Target, the bacterial heat shock protein 15: MAAMSGAESVRLDRWLWAARFFKTRRLAVDAIKGGKVDVDGVRAKPARAVRIGQRLVIHKGPQTFEVHVDGLSEQRGPAAQAQMLYTETPDSVRAREQQRESLRAASAAQPRPDHRPDRRDRQRLADFKRGGRH

Starting binder, a 63-residue minibinder: SKEEQELLEIAVRQYRGKVKKVEEIMADPKYGRPALHRSLHRVFKAKLAYYEARLAEARKANQ

Predicted starting complex, target first:
Amino acid sequence: MAAMSGAESVRLDRWLWAARFFKTRRLAVDAIKGGKVDVDGVRAKPARAVRIGQRLVIHKGPQTFEVHVDGLSEQRGPAAQAQMLYTETPDSVRAREQQRESLRAASAAQPRPDHRPDRRDRQRLADFKRGGRH
Amino acid sequence: SKEEQELLEIAVRQYRGKVKKVEEIMADPKYGRPALHRSLHRVFKAKLAYYEARLAEARKANQ
Repeated sequence: MAAMSGAESVRLDRWLWAARFFKTRRLAVDAIKGGKVDVDGVRAKPARAVRIGQRLVIHKGPQTFEVHVDGLSEQRGPAAQAQMLYTETPDSVRAREQQRESLRAASAAQPRPDHRPDRRDRQRLADFKRGGRH
Repeated sequence: SKEEQELLEIAVRQYRGKVKKVEEIMADPKYGRPALHRSLHRVFKAKLAYYEARLAEARKANQ
């Protein structure tokens, strides 16, 4: 594909606001400066150009969203139209649903213990690495 | 792998829904921003075609 060096792009902070990931543009800037947003695997800066086809990872509180950029807009429309600007990856959707099911099952099965998320996360990661893709 | 096939099935379903939705919007004159919706339509159709081809390959490999 020939490079489209003059291709349409939108500033990352404006795109995040237009896509309704953040309520205001200032909040989007703060999140980017705080290291909460990666573009194609690289920590981004607020003025970073966003183009169709790029993959964004957005850390918003306890949630992480991995999305593909499907459209560009400098205007913040209604939520239904804003959601058309991106598509969350199937892996990201599945991971969030699995987290919800784990919390529901844990809530039903036992009292809330004193949590050490790092320990549980490390054990799960170690099992994953030992088992390759499983 | 079967896991790859499942993720591709999700992706195809997602983009089929987006193509249908954007075509509904484009058919309704009350919605603004026709250039944006035409751009989205092109992207969604391209993504759908890409994922449909990959799904067909994955099903063949997993048969």

The binder has two helices joined by a loop. Its site on the target takes in a loop bearing D70 and S73, a helix bearing M84 and L85, a short strand from Y86 to E88, and the helix that follows, with P90, D91 and R94. Every structure here is a prediction and every binding outcome is inferred from those structures, with nothing measured. Each variant is compared with the parent sequence, the best design up to that point.

What does K18V/L36Y, with a mutation in each binder helix, do to the starting design?

It brings a large predicted loss. In the parent sequence, K18 hydrogen bonds to the target backbone at Q83 and Y86 and also to target T87, against which it rests, while L36 sits on target L85. Valine cannot make those bonds, and tyrosine needs more room than leucine. The variant has no reliable modelled placement, so either change could be responsible.

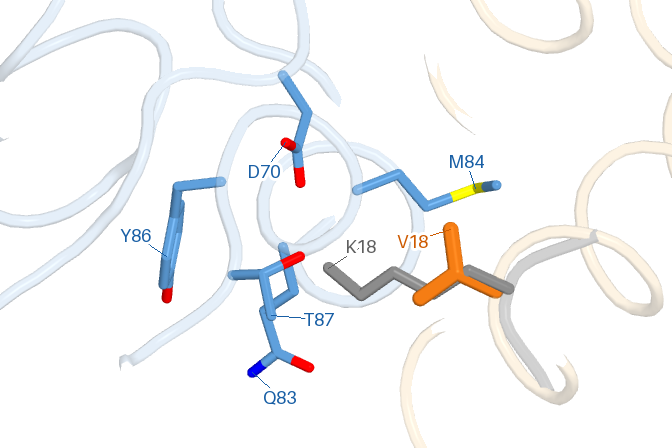
K18V is laid onto the parent pose near target D70, Q83, M84, Y86 and T87, with the old side chain gray, the new one orange and target residues blue. In every panel, a dashed line is a polar contact in that particular model; the text goes by what most predictions agree on, which may be fewer bonds.

How does V22F, in the first helix, fare?

This mutation is predicted to be deleterious. F22 lies against target M84 as V22 did, but binder L40 and F44 lose their contact with that methionine. The larger ring may keep the second helix from sharing M84.

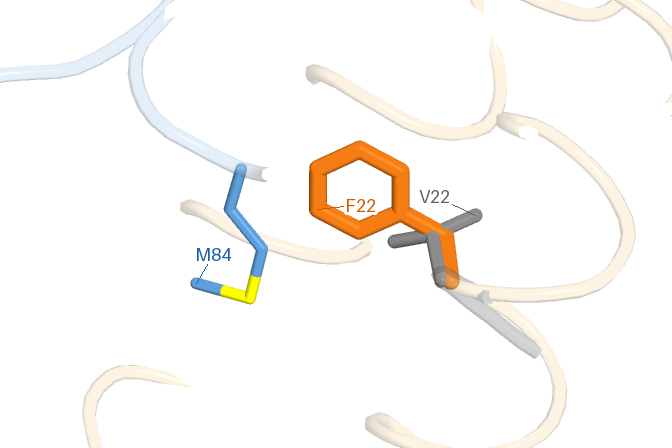
V22F is shown beside target M84, with the old binder laid onto the new pose.

What happens with Q14H, earlier in the same helix?

The predicted loss is large. Binder Q14 hydrogen bonds to the backbone of target E88, and with histidine in its place the binder cannot be positioned with confidence. Histidine can form hydrogen bonds too, but its rigid ring probably cannot reproduce the geometry of glutamine's flexible amide.

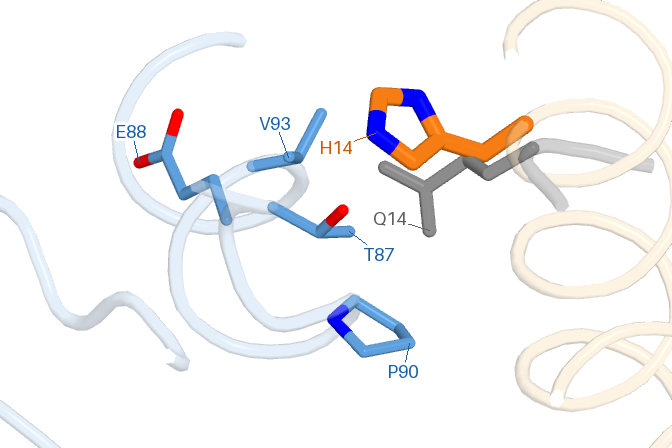
Q14H appears with target T87, E88, P90 and V93.

What comes of K18F/L40Y, which puts an aromatic ring in each helix?

The pair is predicted to be strongly deleterious, and no dependable complex emerges. Phenylalanine lacks the amino group through which K18 bonds to the target. Binder L40 normally fits against target D70 and M84, where tyrosine may be too bulky, though the two effects cannot be separated.

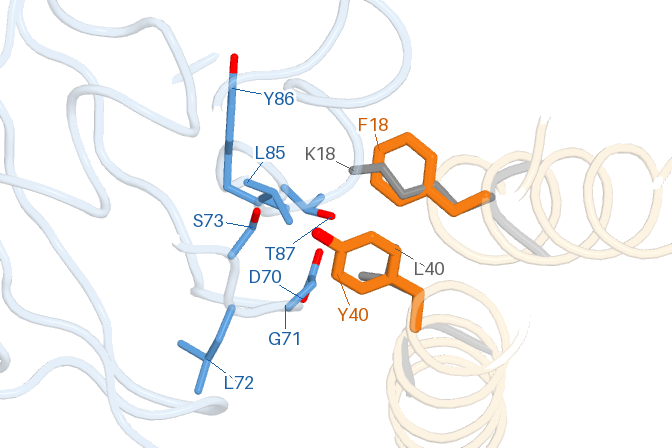
K18F/L40Y is laid onto the parent pose near target D70 to S73 and L85 to T87.

And E3K/K18I, both in the first helix?

A large predicted loss follows, with the binding arrangement left uncertain. Binder E3 has no consistent target contact in this parent sequence, whereas isoleucine at 18 removes lysine's long reach and hydrogen bonding tip. That makes K18I the likelier cause, although the charge reversal at 3 may contribute.

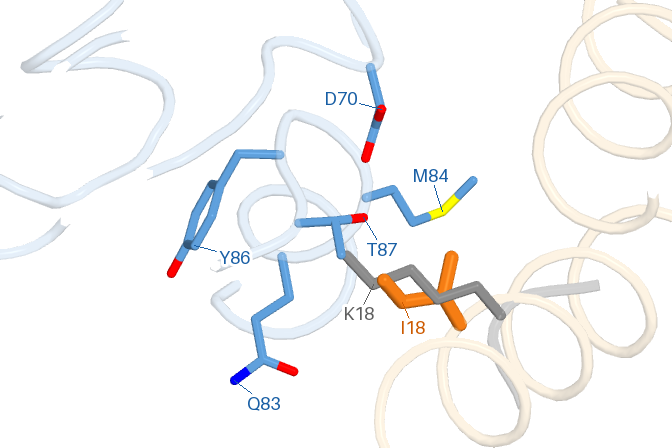
K18I is shown with target D70, Q83, M84, Y86 and T87.

How does the binder respond to a new tyrosine in each helix, I10Y/L40Y?

This variant is predicted to be highly deleterious. In the parent sequence, I10 leans on target P90, and L40 on target D70 and M84. Large rings with polar tips may fit poorly in place of these aliphatic side chains, but there is no trustworthy pose to show it.

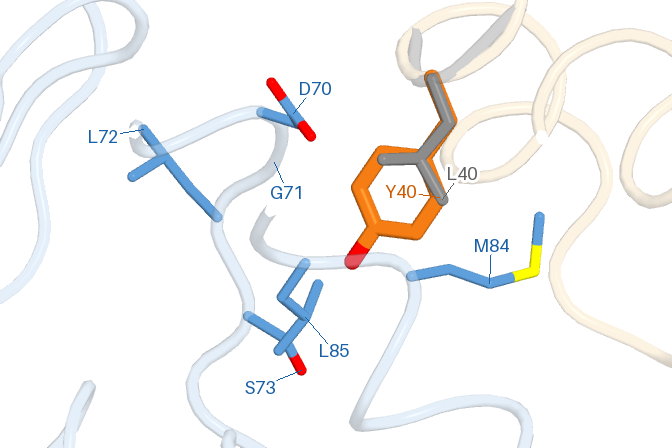
L40Y is laid onto the parent pose beside target D70 to S73, M84 and L85.

What about I10V/F44R, again spanning both helices?

The result is a large predicted loss, and the binder has no clear placement. Valine shortens the side chain that meets target P90, while arginine replaces the ring lying against target D70 and M84. Arginine might seem a natural partner for D70, but any attraction may not repay the missing nonpolar surface. Neither mutation is tested alone.

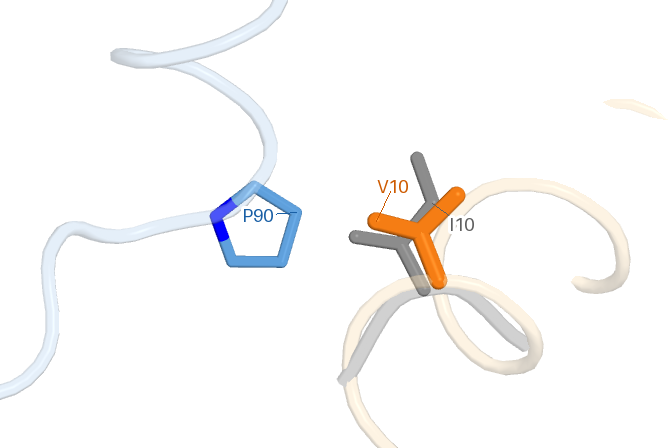
I10V is laid onto the parent pose next to target P90.

Does A46S, in the second helix, make a difference?

It is predicted to be neutral, and the starting design remains the parent sequence. Neither alanine nor serine here keeps in contact with the target, so the added hydroxyl presumably has little bearing on the interface.

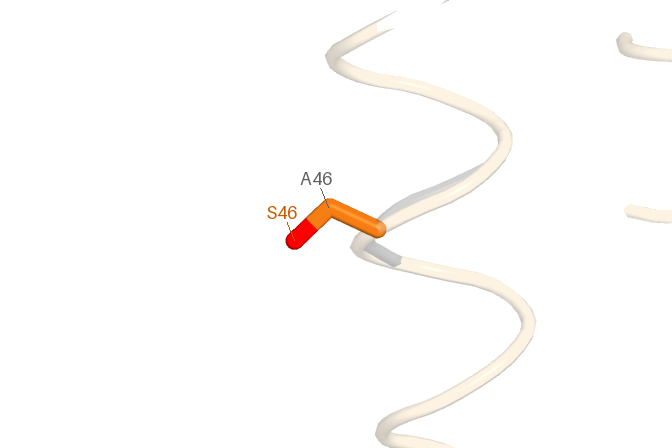
A46S is shown with the old binder laid onto the new pose and no target residue near enough to draw.

What is the effect of Y31W, in the binder's loop?

It gives a predicted gain and is carried forward. Y31 only grazes target Q81, whereas W31 settles against target P78, A80 and Q81 and forms a hydrogen bond from its own backbone to Q81. The broader indole ring seems well suited to covering the nonpolar surfaces of proline and alanine, extending the interface at this end.

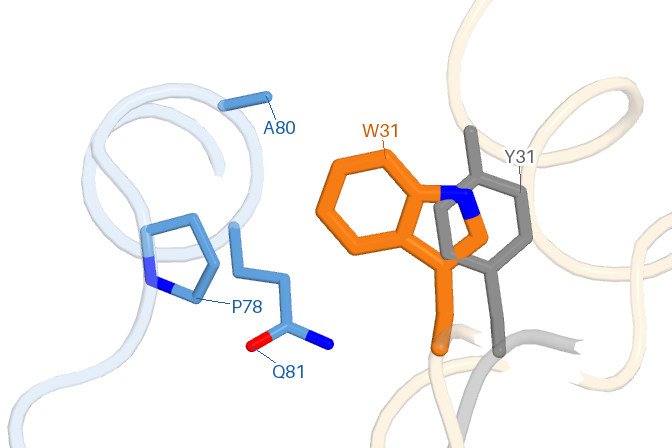
Y31W appears beside target P78, A80 and Q81.

With W31 in place, how does Y15F/H37T, a mutation in each helix, compare?

It is predicted to be strongly deleterious. F15 keeps only a trace of Y15's contact with target T87, and T37 gives up H37's light touch on target Q81. The binder also shifts: Q14 no longer rests on target T87, and W31 loses both its contact with target P78 and its backbone bond to Q81. Modest substitutions can thus disturb distant contacts, although which one causes the shift is unclear.

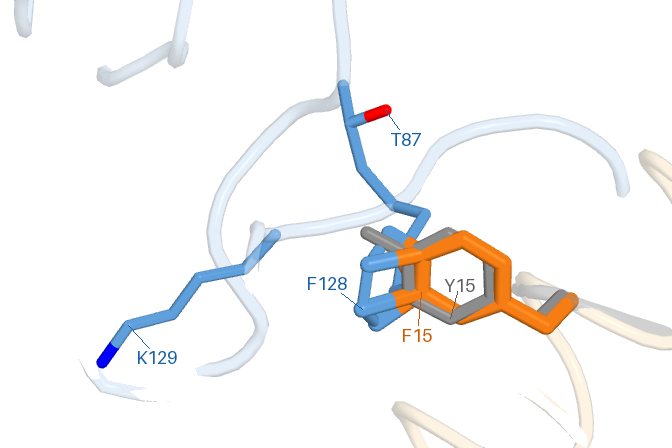
Y15F is shown with target T87, F128 and K129, the old binder laid onto the new pose.

What does Y15I/K60A do, changing the first helix and the far end of the second?

The pair is predicted to be beneficial, and both mutations enter the parent sequence. I15 rests on target T87 as tyrosine did, while position 60 has no lasting target contact before or after. Elsewhere, binder I10 gains packing against target V93, Q14 trades packing on target T87 for E88, and K18 meets target M84 but loses its hydrogen bond to T87. Binder V22 also parts from M84. This mixed exchange does not clearly explain the gain or credit either mutation.

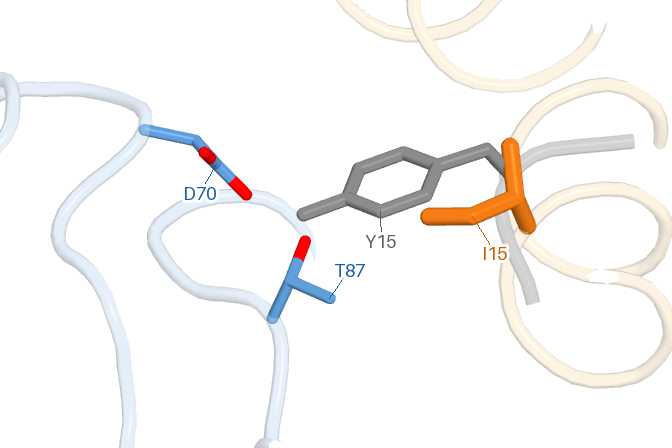
Y15I is shown near target D70 and T87.

Where does K18P/F44K, altering both helices, leave the design?

It produces a large predicted loss, with no credible bound arrangement. Proline removes K18's bonds to the target backbone at Q83 and Y86 and tends to disrupt a helix. Lysine at 44 puts a flexible, charged chain where a ring met target D70 and M84. Either could plausibly do the damage.

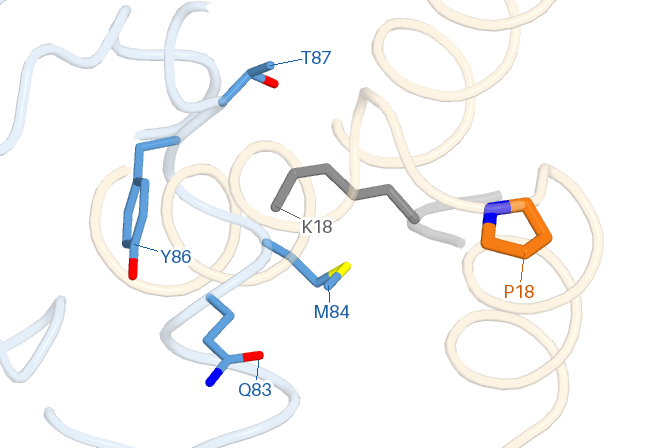
K18P is laid onto the parent pose near target Q83, M84, Y86 and T87.

What about a single mutation at that second-helix position, F44N?

On its own it is predicted to be strongly deleterious. F44 sits firmly against target D70 and M84, but the small, polar N44 merely brushes them and T87. Binder H37 gains contact with target Q81, while Q14 loses its packing on target E88. Position 44 appears to need a large nonpolar side chain, which also fits the variants carrying arginine and lysine there.

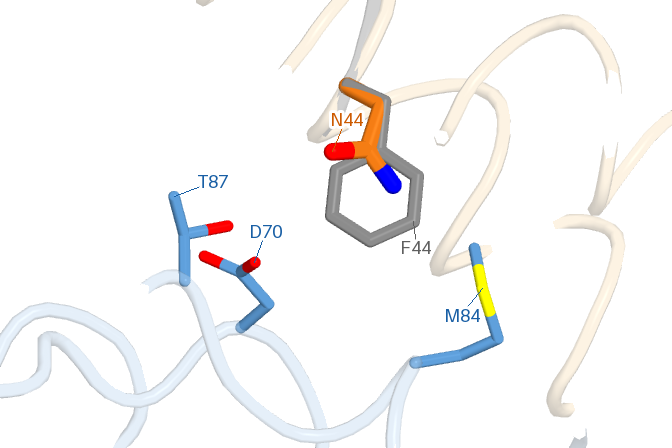
F44N is shown with target D70, M84 and T87, the old binder laid onto the new pose.

How does I15Y/I25M turn out, with both mutations in the first helix?

A predicted gain makes this the new parent sequence. I25 reaches only target Q81, while M25 lies across A80, Q81 and M84. The restored Y15 stays against target T87. Binder Q14 returns its packing from target E88 to T87, V22 regains target M84, and K18 recovers its hydrogen bond to T87 while giving up packing on M84 and T87. Methionine's longer, flexible chain is a plausible source of the gain, but I25M is never tested alone.

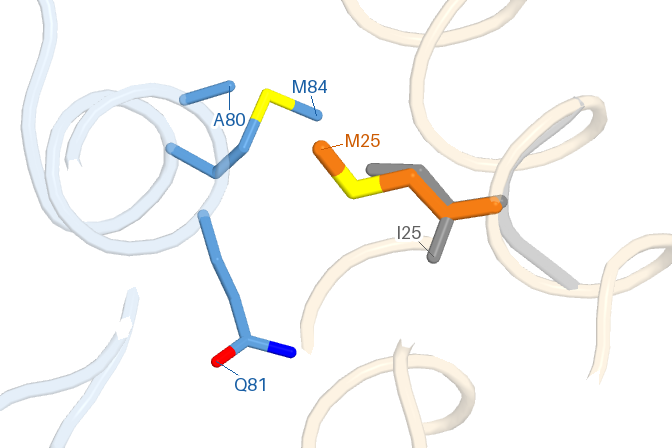
I25M is shown beside target A80, Q81 and M84, the old binder laid onto the new pose.

What follows from L7M/L36A, which replaces a leucine in each helix?

The variant shows a large predicted loss. L7 spans target P90, D91 and R94, of which M7 retains only P90. L36 rests on target Q81 and L85, whereas the short A36 makes no steady contact, and binder R33 also loses its hydrogen bond to target S73. Both ends of the interface thin out, so both mutations may contribute.

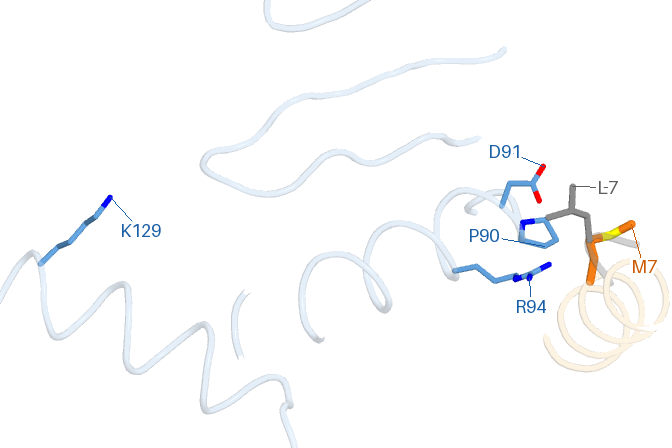
L7M appears with target P90, D91, R94 and K129.

And R13H/K18Y, within the first helix?

These are predicted to be highly deleterious together, and the model cannot place the binder reliably. R13 has no persistent target contact, while K18 hydrogen bonds to target Q83, Y86 and T87. Tyrosine's hydroxyl is probably a poor substitute for an amino group that can donate in several directions, in keeping with the other replacements of K18.

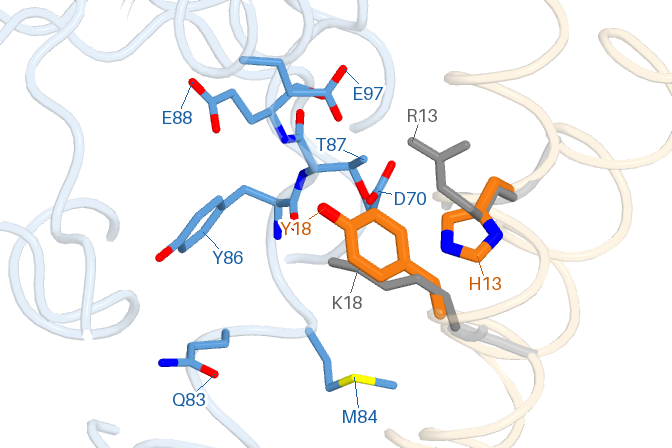
R13H/K18Y is laid onto the parent pose near target D70, Q83, M84, Y86 to E88, and E97.

What does E6M, near the start of the first helix, do?

The prediction is essentially unchanged, and the mutation is not kept. Binder E6 only skims target R94, and M6 has no regular partner. Despite the opposite charges, that glancing contact seems to contribute little.

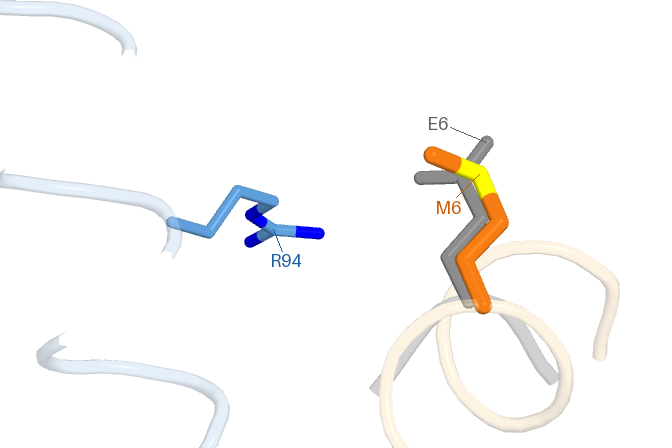
E6M is shown near target R94.

How does A11S/L36Y, with one change per helix, perform?

It leads to a large predicted loss. Binder position 11 lightly touches target P90 as either alanine or serine. Y36 keeps leucine's contact with target L85 but loses Q81, while binder K18 gains packing on target T87. Tyrosine may fit poorly at 36, as K18V/L36Y would also allow, but these small contact changes do not fully explain the loss, and A11S cannot be excluded.

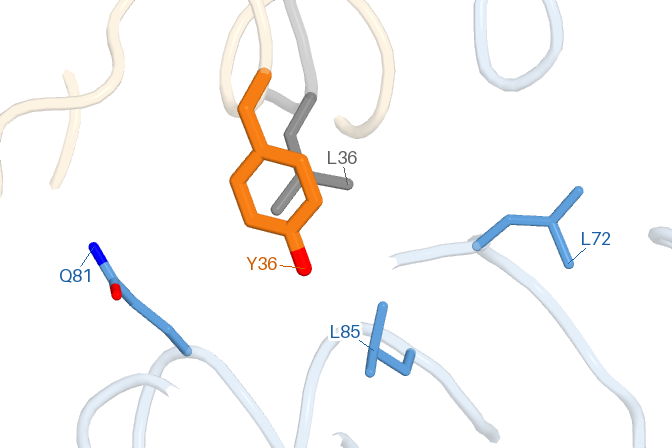
L36Y is shown with target L72, Q81 and L85.

Which design comes out best overall?

It is I25M/Y31W/K60A, a large predicted gain over the start with a confidently modelled interface: SKEEQELLEIAVRQYRGKVKKVEEMMADPKWGRPALHRSLHRVFKAKLAYYEARLAEARAANQ

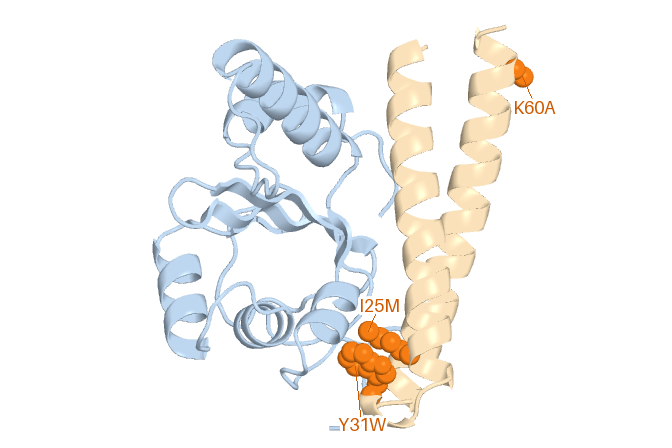
The whole final complex shows the target in pale blue and the binder in pale orange, with side chains that differ from the start as orange spheres.

So what does this target want from a binder?

The predictions favor flexible polar side chains that reach the target's backbone: Q14 for target E88, and K18 for target Q83 and Y86, with a further bond to T87. Beside these they favor a nonpolar cluster around target M84, formed by binder V22, M25, L40 and the large ring of F44. At one end, binder L7 and I10 cover the helix at target P90. At the other, the broad W31 covers target P78, A80 and Q81, and L36 meets Q81 and L85. Binder position 15 can meet target T87 with either tyrosine or isoleucine, while positions 6 and 46 tolerate the substitutions tried.

The clearest things to avoid are histidine at 14, a bulky ring at 22 and a small polar residue at 44. The predictions also disfavor replacing K18, placing a positive charge at 44, shrinking L36, putting tyrosine at 36 or 40, and combining Y15F with H37T, though that evidence comes only from paired mutations.